Target, a NUMOD4 domain-containing protein from Microbacteriaceae (possibly just one domain of it): MERTMNTEVVPLEDGFHRVSTPASGVIGFVREHNGRYEVLRGRVRQATRSEGQYSTMNVALIALTHA

Starting nanobody: QVQLVESGGGSVQAGGSLRLSCAASGSDFDLDAVGWFRQAPGKEREGVAALFIGFNFLYYANSVKGRFTVSLDNAKNTVYLQMNSLKPEDTALYYCAADVSGNGGLLSPGSYDYWGQGTQVTVSA

Computed backbone of the complex, before any changes:
Amino acid sequence: MERTMNTEVVPLEDGFHRVSTPASGVIGFVREHNGRYEVLRGRVRQATRSEGQYSTMNVALIALTHA
Amino acid sequence: QVQLVESGGGSVQAGGSLRLSCAASGSDFDLDAVGWFRQAPGKEREGVAALFIGFNFLYYANSVKGRFTVSLDNAKNTVYLQMNSLKPEDTALYYCAADVSGNGGLLSPGSYDYWGQGTQVTVSA
């Protein structure tokens, strides 16, 4: 199985993490706040839709990328 | 139980490249993630790059994105960090770390169960 569909995660300020794929570019963000991880779908930080909060970073990423 | 051994460190001039290796071994070998961390004298240990193996999530610190690449050779149980376009500020002791617990925050040192001894990288101007 090829691995060309890698998800890249880059931490930013204030607990945000930008999430992107080679095929789509930026697909959303995960914000760590008070031990919870909020999924924010959208290309830019100021224009996202919240899609829930999760207990770990990797579960939030799975929800964002494979939901 | 997992043992991690780093290699590939050394001295290089700015603009150069190095490839670090992290060989993993042990009897309890179901890794969820592997990460690279670095610590310069007088600074806190910081996450550099990591791989969450099951879903192939690639984490990079913003300061190294585009210059460093993490990869995994499953046949050799070895994780690599390819470091290109090296800068003097990349000088640090580089550590490999492994997570078997599935914790979040893959560039956070507290998320990792096992640690290597470190390999020194020195980049001169």

The site on the target has two main parts. One is an extended stretch running from loop residues Asn6 and Thr7 into a strand, Glu8 to Leu12. The other is a helical face made of Met57, Asn58, Leu61 and Ile62, preceded by loop residue Thr56. Strand residues Arg18, Ser20 and Tyr37 complete the surface.

All structures and effects described here come from computation, and none has been measured in an experiment. Numbering is sequential along each chain, with no antibody scheme applied. Each variant is built on and compared with the parent sequence, meaning the best design up to that point.

## Variant 1: positions 57, 59 and 106

Phe57Leu+Tyr59Trp+Leu106Trp changes two CDR2 residues and one in CDR3. The starting nanobody has no reliable pose, so none of them has contacts to describe. The combination is predicted to be deleterious. The variant has no reliable pose either, which leaves the decline unexplained, and the starting design remains the parent sequence.

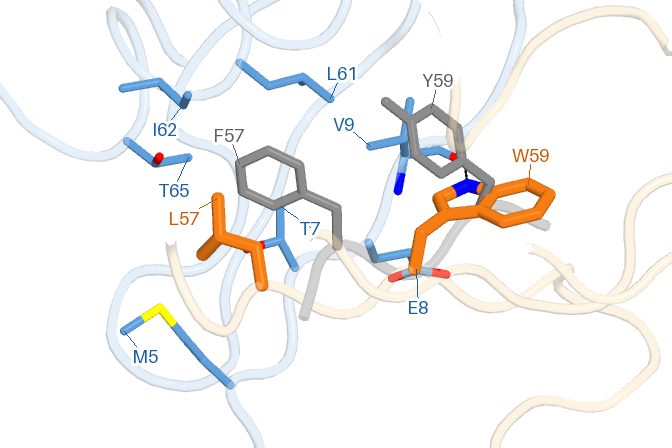
Phe57Leu and Tyr59Trp near target Thr7, Val9, Leu61 and Ile62, with old side chains in gray, new ones in orange and target residues in blue. In every panel, a dashed line is a polar contact in that particular model; the text follows the consensus of the predictions, so the two can differ.

## Variant 2: position 52

Phe52Asn replaces a bulky CDR2 aromatic, again without assignable contacts, with a small amide. This is predicted to be strongly beneficial, and the variant becomes the parent sequence.

The nanobody now takes a defined pose, in which Asn52 hydrogen bonds to target Asn58. An amide can both donate and accept hydrogen bonds, so it plausibly satisfies this polar spot on the helix as a phenyl ring cannot. Relief of crowding may also help.

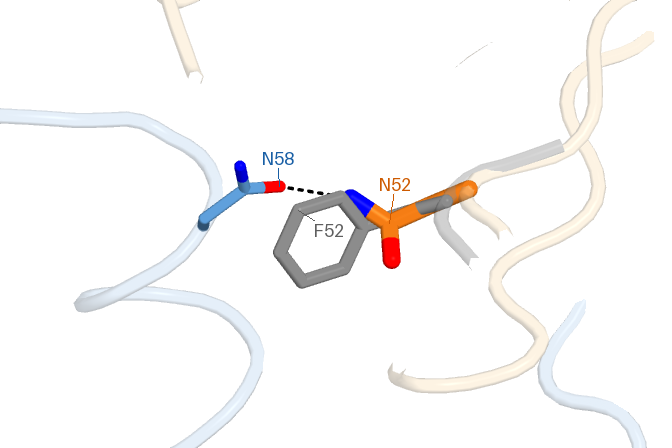
Phe52Asn beside target Asn58.

## Variant 3: positions 55, 57 and 59

Phe55Trp+Phe57Ile+Tyr59Phe alters three CDR2 aromatics. In the parent sequence, Phe55 rests against target Ile62, Phe57 against target Thr7, Leu61 and Ile62, and Tyr59 against target Val9 and Met57. The predicted effect is strongly deleterious.

No dependable pose remains. All three replacements are hydrophobic, which suggests that this surface also cares about shape, or perhaps about the tyrosine hydroxyl. The three effects cannot be separated.

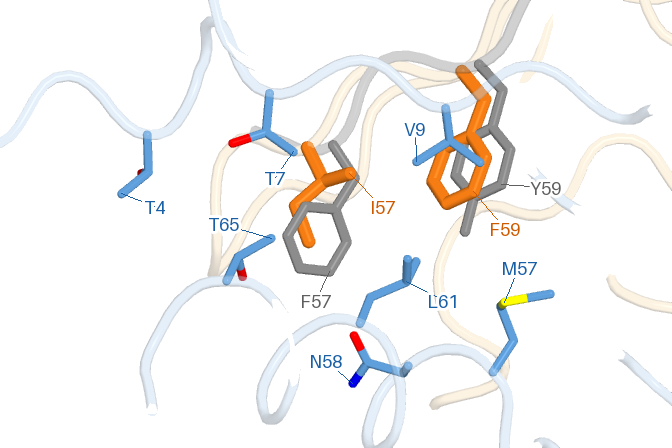
Phe57Ile and Tyr59Phe with target Thr7, Val9, Met57 and Leu61.

## Variant 4: positions 52 and 57

Asn52Pro+Phe57Ile replaces the hydrogen-bonding partner of target Asn58 and the ring covering target Thr7, Leu61 and Ile62. The pair is predicted to be highly deleterious, and the placement becomes uncertain. Proline cannot reproduce the amide's hydrogen bond and constrains the backbone, while isoleucine offers less surface than phenylalanine. Either could be responsible.

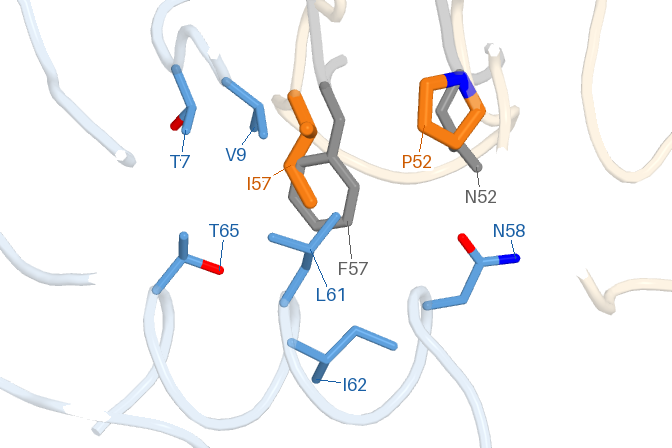
Asn52Pro and Phe57Ile near target Thr7, Asn58, Leu61 and Ile62.

## Variant 5: position 104

Gly104Asn adds a side chain in CDR3, where the glycine only grazes target Tyr37 and Met57. It is predicted to be neutral and is not kept. Asn104 now lies against target Asn58, as does binder Phe55. There is evidently room for an amide, but these extra contacts bring no clear modelled gain.

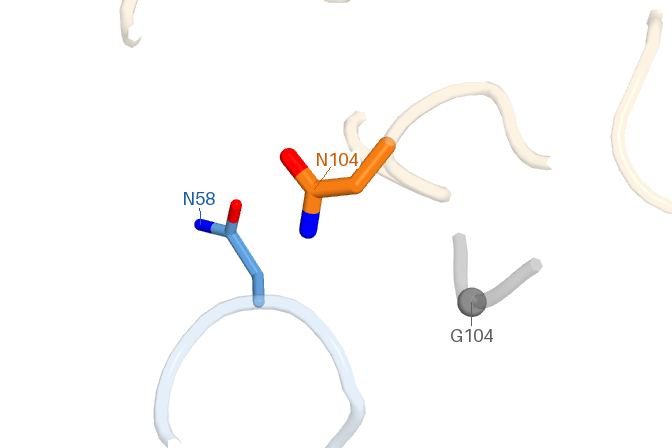
Gly104Asn beside target Asn58, with the old binder superimposed on the new pose.

## Variant 6: positions 56 and 104

Asn56Gln+Gly104Asn combines that substitution at the lightly touching glycine with a longer amide in CDR2, where Asn56 forms a main-chain hydrogen bond with target Thr7. Again the prediction is neutral, so the parent sequence stands.

Gln56 only brushes target Arg3, Met5, Asn6 and Thr7. Asn104 hydrogen bonds to target Asn58, and binder Phe55 packs against that residue too. Since Gly104Asn alone is also neutral, the main-chain bond at position 56 seems dispensable here.

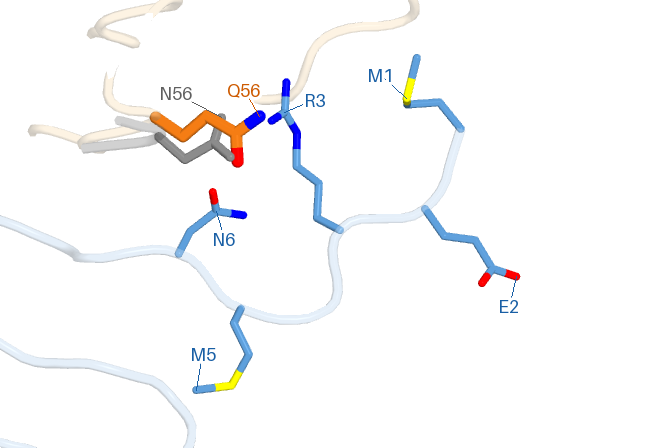
Asn56Gln near target Arg3, Met5 and Asn6.

## Variant 7: position 55

Phe55Tyr adds a hydroxyl to the ring that sits on target Ile62. The substitution is predicted to make essentially no difference and is not adopted. Tyr55 keeps the same contact, so the ring probably does the work while the hydroxyl adds little.

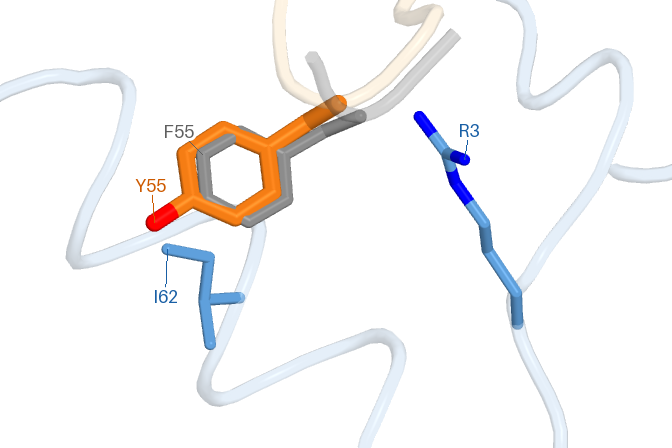
Phe55Tyr with target Arg3 and Ile62.

## Variant 8: positions 52, 54 and 59

Asn52Pro+Gly54Phe+Tyr59Phe falls entirely in CDR2. Asn52 bonds to target Asn58, Gly54 has no consistent target contact, and Tyr59 covers target Val9 and Met57. Together they are predicted to be severely deleterious.

The pose is no longer well defined. Losing the Asn52 amide is a reasonable suspect, although exchanging a flexible glycine for a large ring could also distort the loop. Tyr59Phe is not tested alone, so the value of the hydroxyl remains unknown.

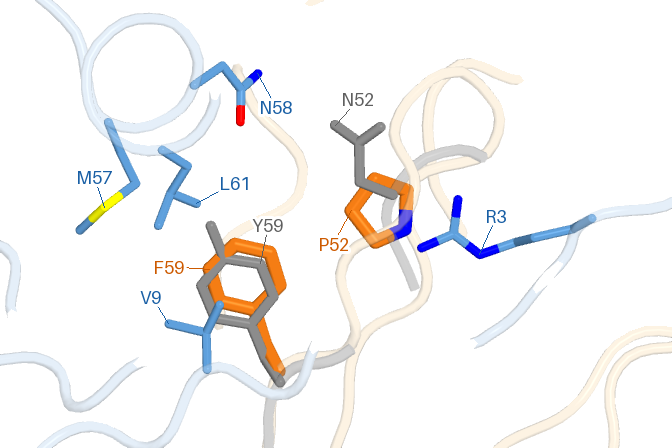
Asn52Pro and Tyr59Phe with target Val9, Met57, Asn58 and Leu61.

## Variant 9: positions 58 and 59

Leu58Phe+Tyr59Arg changes the part of CDR2 that runs along the target strand. Leu58 packs against target Asn6 and Glu8, and its main chain hydrogen bonds to those of target Thr7 and Val9. Tyr59 contacts target Val9 and Met57. A strongly deleterious effect is predicted, with no trustworthy pose left.

Arginine would bring a charge to two nonpolar side chains, which is the likelier problem, though this variant alone cannot establish that.

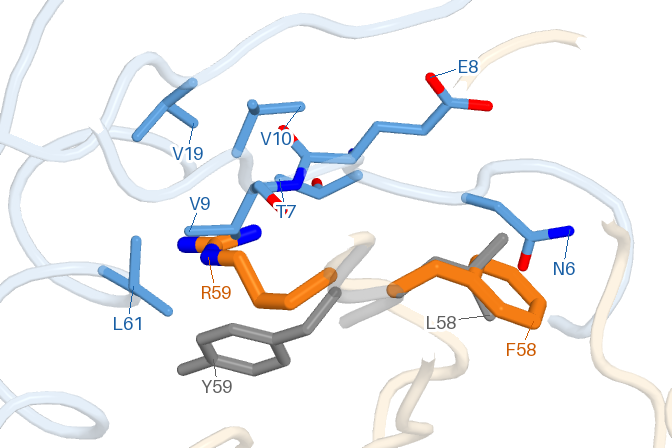
Leu58Phe and Tyr59Arg near target Asn6 to Val10, with the variant superimposed on the earlier design's pose.

## Variant 10: positions 56 and 107

Asn56Leu+Leu107Lys alters the CDR2 residue whose main chain bonds to target Thr7 and the CDR3 leucine resting on target Pro11. This pair is predicted to be very deleterious, and the nanobody no longer settles in a defined position. Lysine is probably a poor partner for the nonpolar proline ring, and leucine may not support the local conformation that an amide allows at position 56.

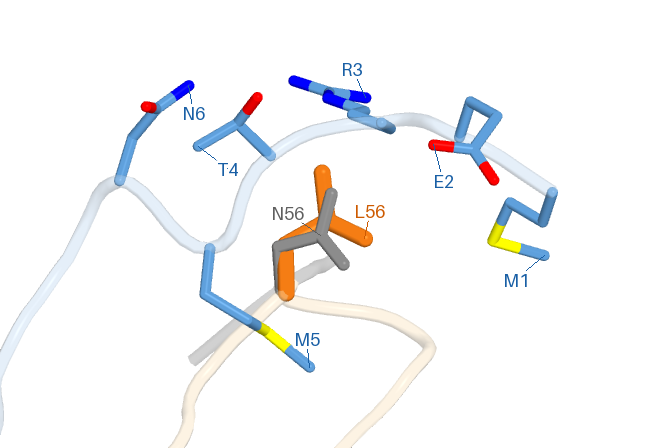
Asn56Leu beside target Met1 to Asn6.

## Variant 11: positions 58 and 104

Leu58Arg+Gly104Ser replaces the strand-pairing leucine, which touches target Asn6 and Glu8, and the glycine that skims target Tyr37 and Met57. The result is predicted to be strongly deleterious, again without a reliable pose.

One might expect arginine to pair with target Glu8, but there is no sign of such a benefit. A nonpolar side chain may shelter the strand's hydrogen bonds better, although serine could share the blame.

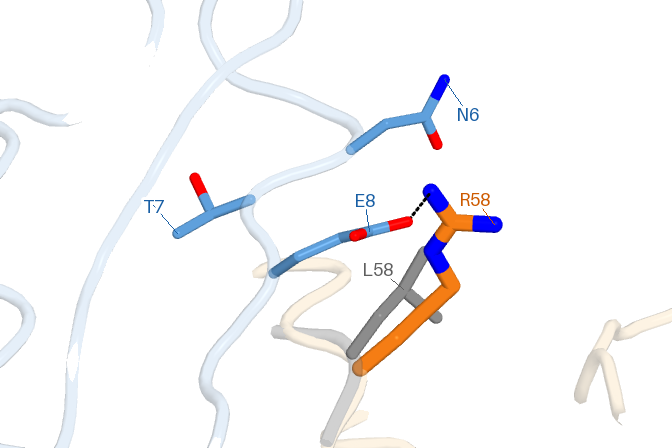
Leu58Arg near target Asn6, Thr7 and Glu8.

## Variant 12: position 53

Ile53Met changes a CDR2 residue with no persistent target contact. It is predicted to be neutral and is not carried forward. Met53 makes no lasting contact either, so this side chain appears to lie outside the working interface.

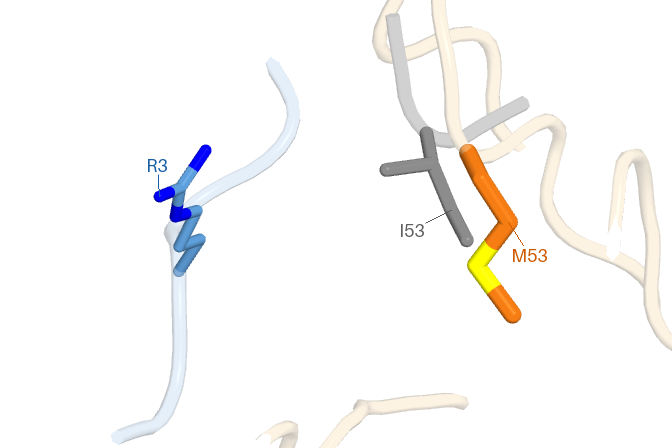
Ile53Met with target Arg3.

## Variant 13: positions 56 and 58

Asn56Gln+Leu58Phe changes two residues that pair with the target's main chain, Asn56 at target Thr7 and Leu58 at target Thr7 and Val9. Leu58 also packs against target Asn6 and Glu8. The combination is predicted to be beneficial, and both substitutions enter the parent sequence.

Phe58 keeps the main-chain bonds and the packing on target Asn6, but not that on target Glu8. Gln56 only just reaches target Thr7. The contacts do not explain the gain. A broader ring may cover the paired strands better, but neither substitution is tested alone. Because phenylalanine is accommodated here, Tyr59Arg looks more likely to be the problem in variant 9.

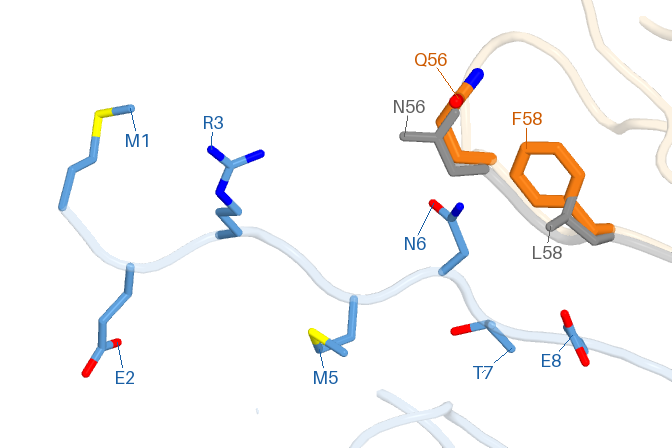
Asn56Gln and Leu58Phe with target Met5, Asn6, Thr7 and Glu8.

## Variant 14: position 103

Asn103Lys replaces a CDR3 residue that packs against target Thr56 and forms a main-chain hydrogen bond with target Met57. It is predicted to be deleterious, so asparagine stays.

Lys103 makes no stable contact, and binder Asn52 loses its hydrogen bond to target Asn58. Binder Phe57, Phe58 and Tyr59 gain packing on target Asn58, Glu8 and Met57 respectively, but this does not compensate. The long, charged side chain seems to disturb the fit at the start of the helix, with effects reaching CDR2.

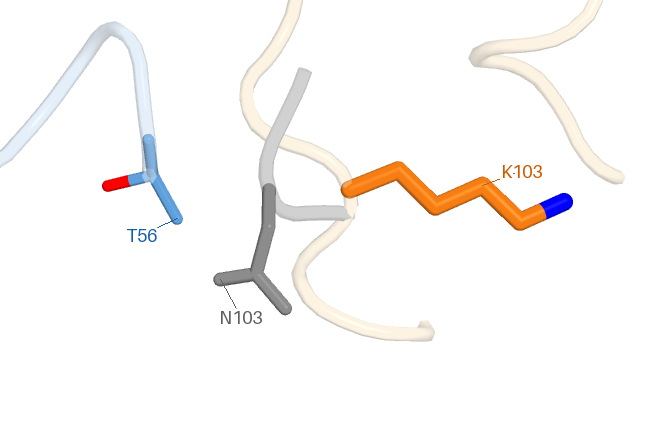
Asn103Lys beside target Thr56.

## Variant 15: positions 102, 104 and 105

Gly102Glu+Gly104Asn+Gly105Ala replaces three CDR3 glycines. Gly102 lightly touches target Asn58, and the other two graze target Tyr37 and Met57. The set is predicted to be beneficial and becomes the parent sequence.

Asn104 packs against target Tyr37 and Met57 and hydrogen bonds to the latter's main chain, while Glu102 and Ala105 have no steady contacts. Binder Phe57 gains packing on target Asn58, and framework Lys65 on target Glu8. Gly104Asn is neutral by itself on an earlier parent sequence, so it cannot simply take the credit. Removing three glycines may stiffen the loop in a shape that presents Asn104 well.

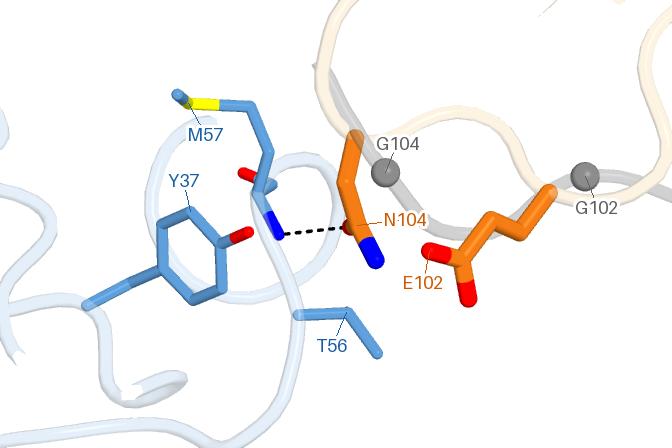
Gly102Glu and Gly104Asn near target Tyr37, Thr56 and Met57.

## Variant 16: positions 103, 104 and 107

Asn103Gln+Asn104Asp+Leu107Ile makes three conservative changes in CDR3. Asn103 now only brushes target Asn58, Asn104 engages target Tyr37 and Met57, and Leu107 sits on target Pro11. The prediction is strongly deleterious.

Gln103 and Ile107 keep their predecessors' contacts. Asp104 packs against target Thr56 and Met57 and hydrogen bonds to the main chain of target Met57 and Asn58, but leaves target Tyr37. That loss, or the cost of partly burying a charge, might matter, but the contacts hardly explain so large a drop.

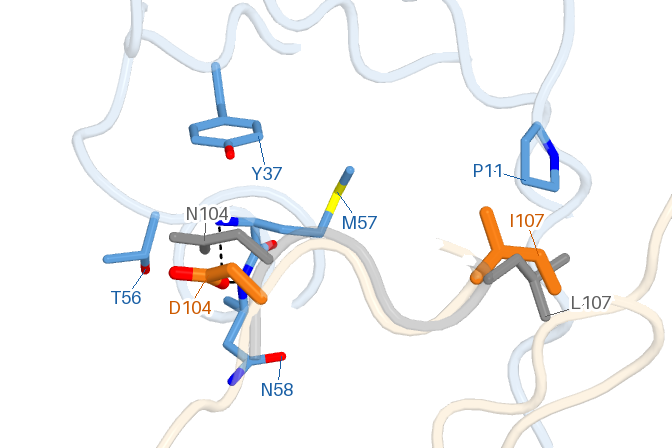
Asn104Asp and Leu107Ile with target Pro11, Tyr37, Thr56, Met57 and Asn58.

## Variant 17: positions 55 and 103

Phe55Leu+Asn103His replaces the ring now lying against target Asn58 and Ile62, along with the asparagine that skims target Asn58. These are predicted to be highly deleterious together.

Leu55 keeps both partners, whereas His103 has no consistent contact. Binder Asn52 loses its hydrogen bond to target Asn58, binder Phe57 its packing on the same residue, and binder Asn104 its packing on target Tyr37. Lysine at position 103 also costs the Asn52 bond, which suggests that larger residues there unsettle the helix contacts, though the lost ring may contribute.

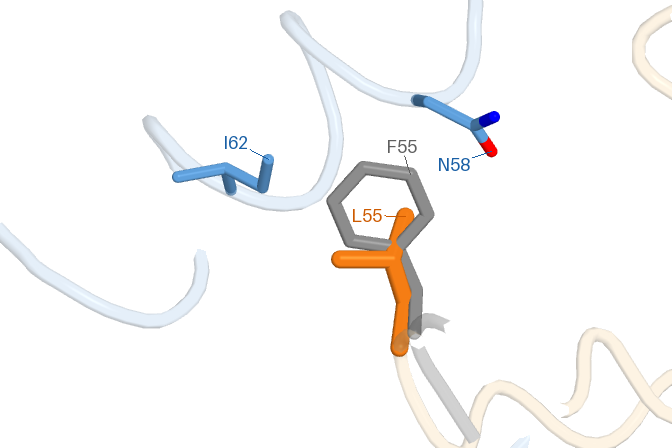
Phe55Leu with target Asn58 and Ile62.

## Variant 18: positions 58 and 104

Phe58Glu+Asn104Phe alters both parts of the interface. Phe58 packs on target Asn6 and pairs with the main chain of target Thr7 and Val9, while Asn104 contacts target Tyr37 and Met57. The effect is predicted to be severely deleterious, and no dependable pose survives.

Glutamate may be repelled by target Glu8, and phenylalanine at position 104 adds bulk while giving up the amide's hydrogen-bonding ability. Either would be a plausible cause.

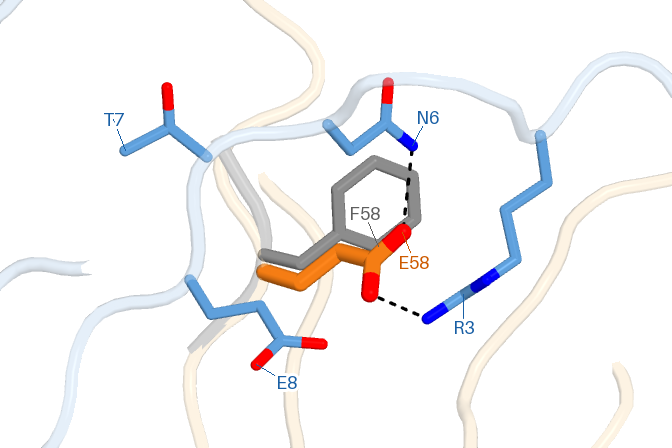
Phe58Glu near target Asn6, Thr7 and Glu8.

## The best design and what the target favors

The best design is variant 15, carrying Phe52Asn+Asn56Gln+Leu58Phe+Gly102Glu+Gly104Asn+Gly105Ala. It is predicted to be far better than the starting nanobody and has a confidently modelled interface.

Final sequence: QVQLVESGGGSVQAGGSLRLSCAASGSDFDLDAVGWFRQAPGKEREGVAALNIGFQFFYYANSVKGRFTVSLDNAKNTVYLQMNSLKPEDTALYYCAADVSENNALLSPGSYDYWGQGTQVTVSA

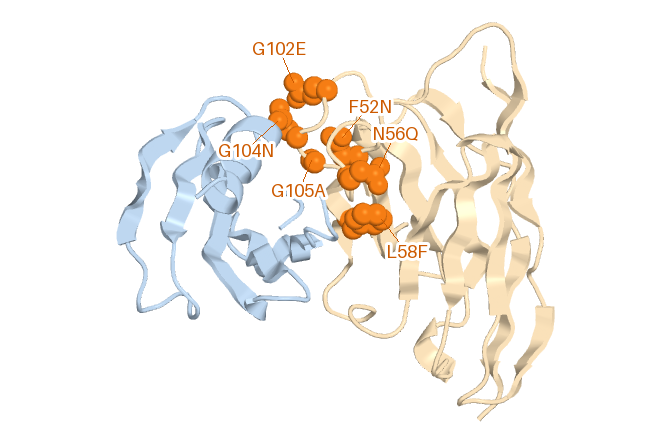
The final complex, with the target in pale blue, the binder in pale orange and the side chains that differ from the start as orange spheres.

Along the target strand, the predictions favor main-chain pairing backed by nonpolar side chains. Binder Phe58 bonds to target Thr7 and Val9, and framework Tyr60 extends the pairing at target Val9. Binder Tyr59 packs on that valine, and Leu107 on target Pro11. The framework adds a hydrogen bond from Asn62 to target Arg18 and a salt bridge from Lys65 to target Glu8, though no variant tests the framework positions.

On the helix, the predictions favor small amides next to aromatic rings. Asn52, the clearest single gain, hydrogen bonds to target Asn58. Phe or Tyr at binder position 55 covers target Ile62, and Phe57 covers target Leu61. Binder Asn104 reaches target Tyr37 and Met57, in a loop with fewer glycines, and position 103 does best as asparagine.

The predictions argue against phenylalanine at binder position 52 and lysine at 103. With less certainty, because these appear only in combinations, they also disfavor proline at 52, aliphatic replacements for the rings at 55 and 57, bulk at 104, and charged side chains at 58, 59, 104 or 107.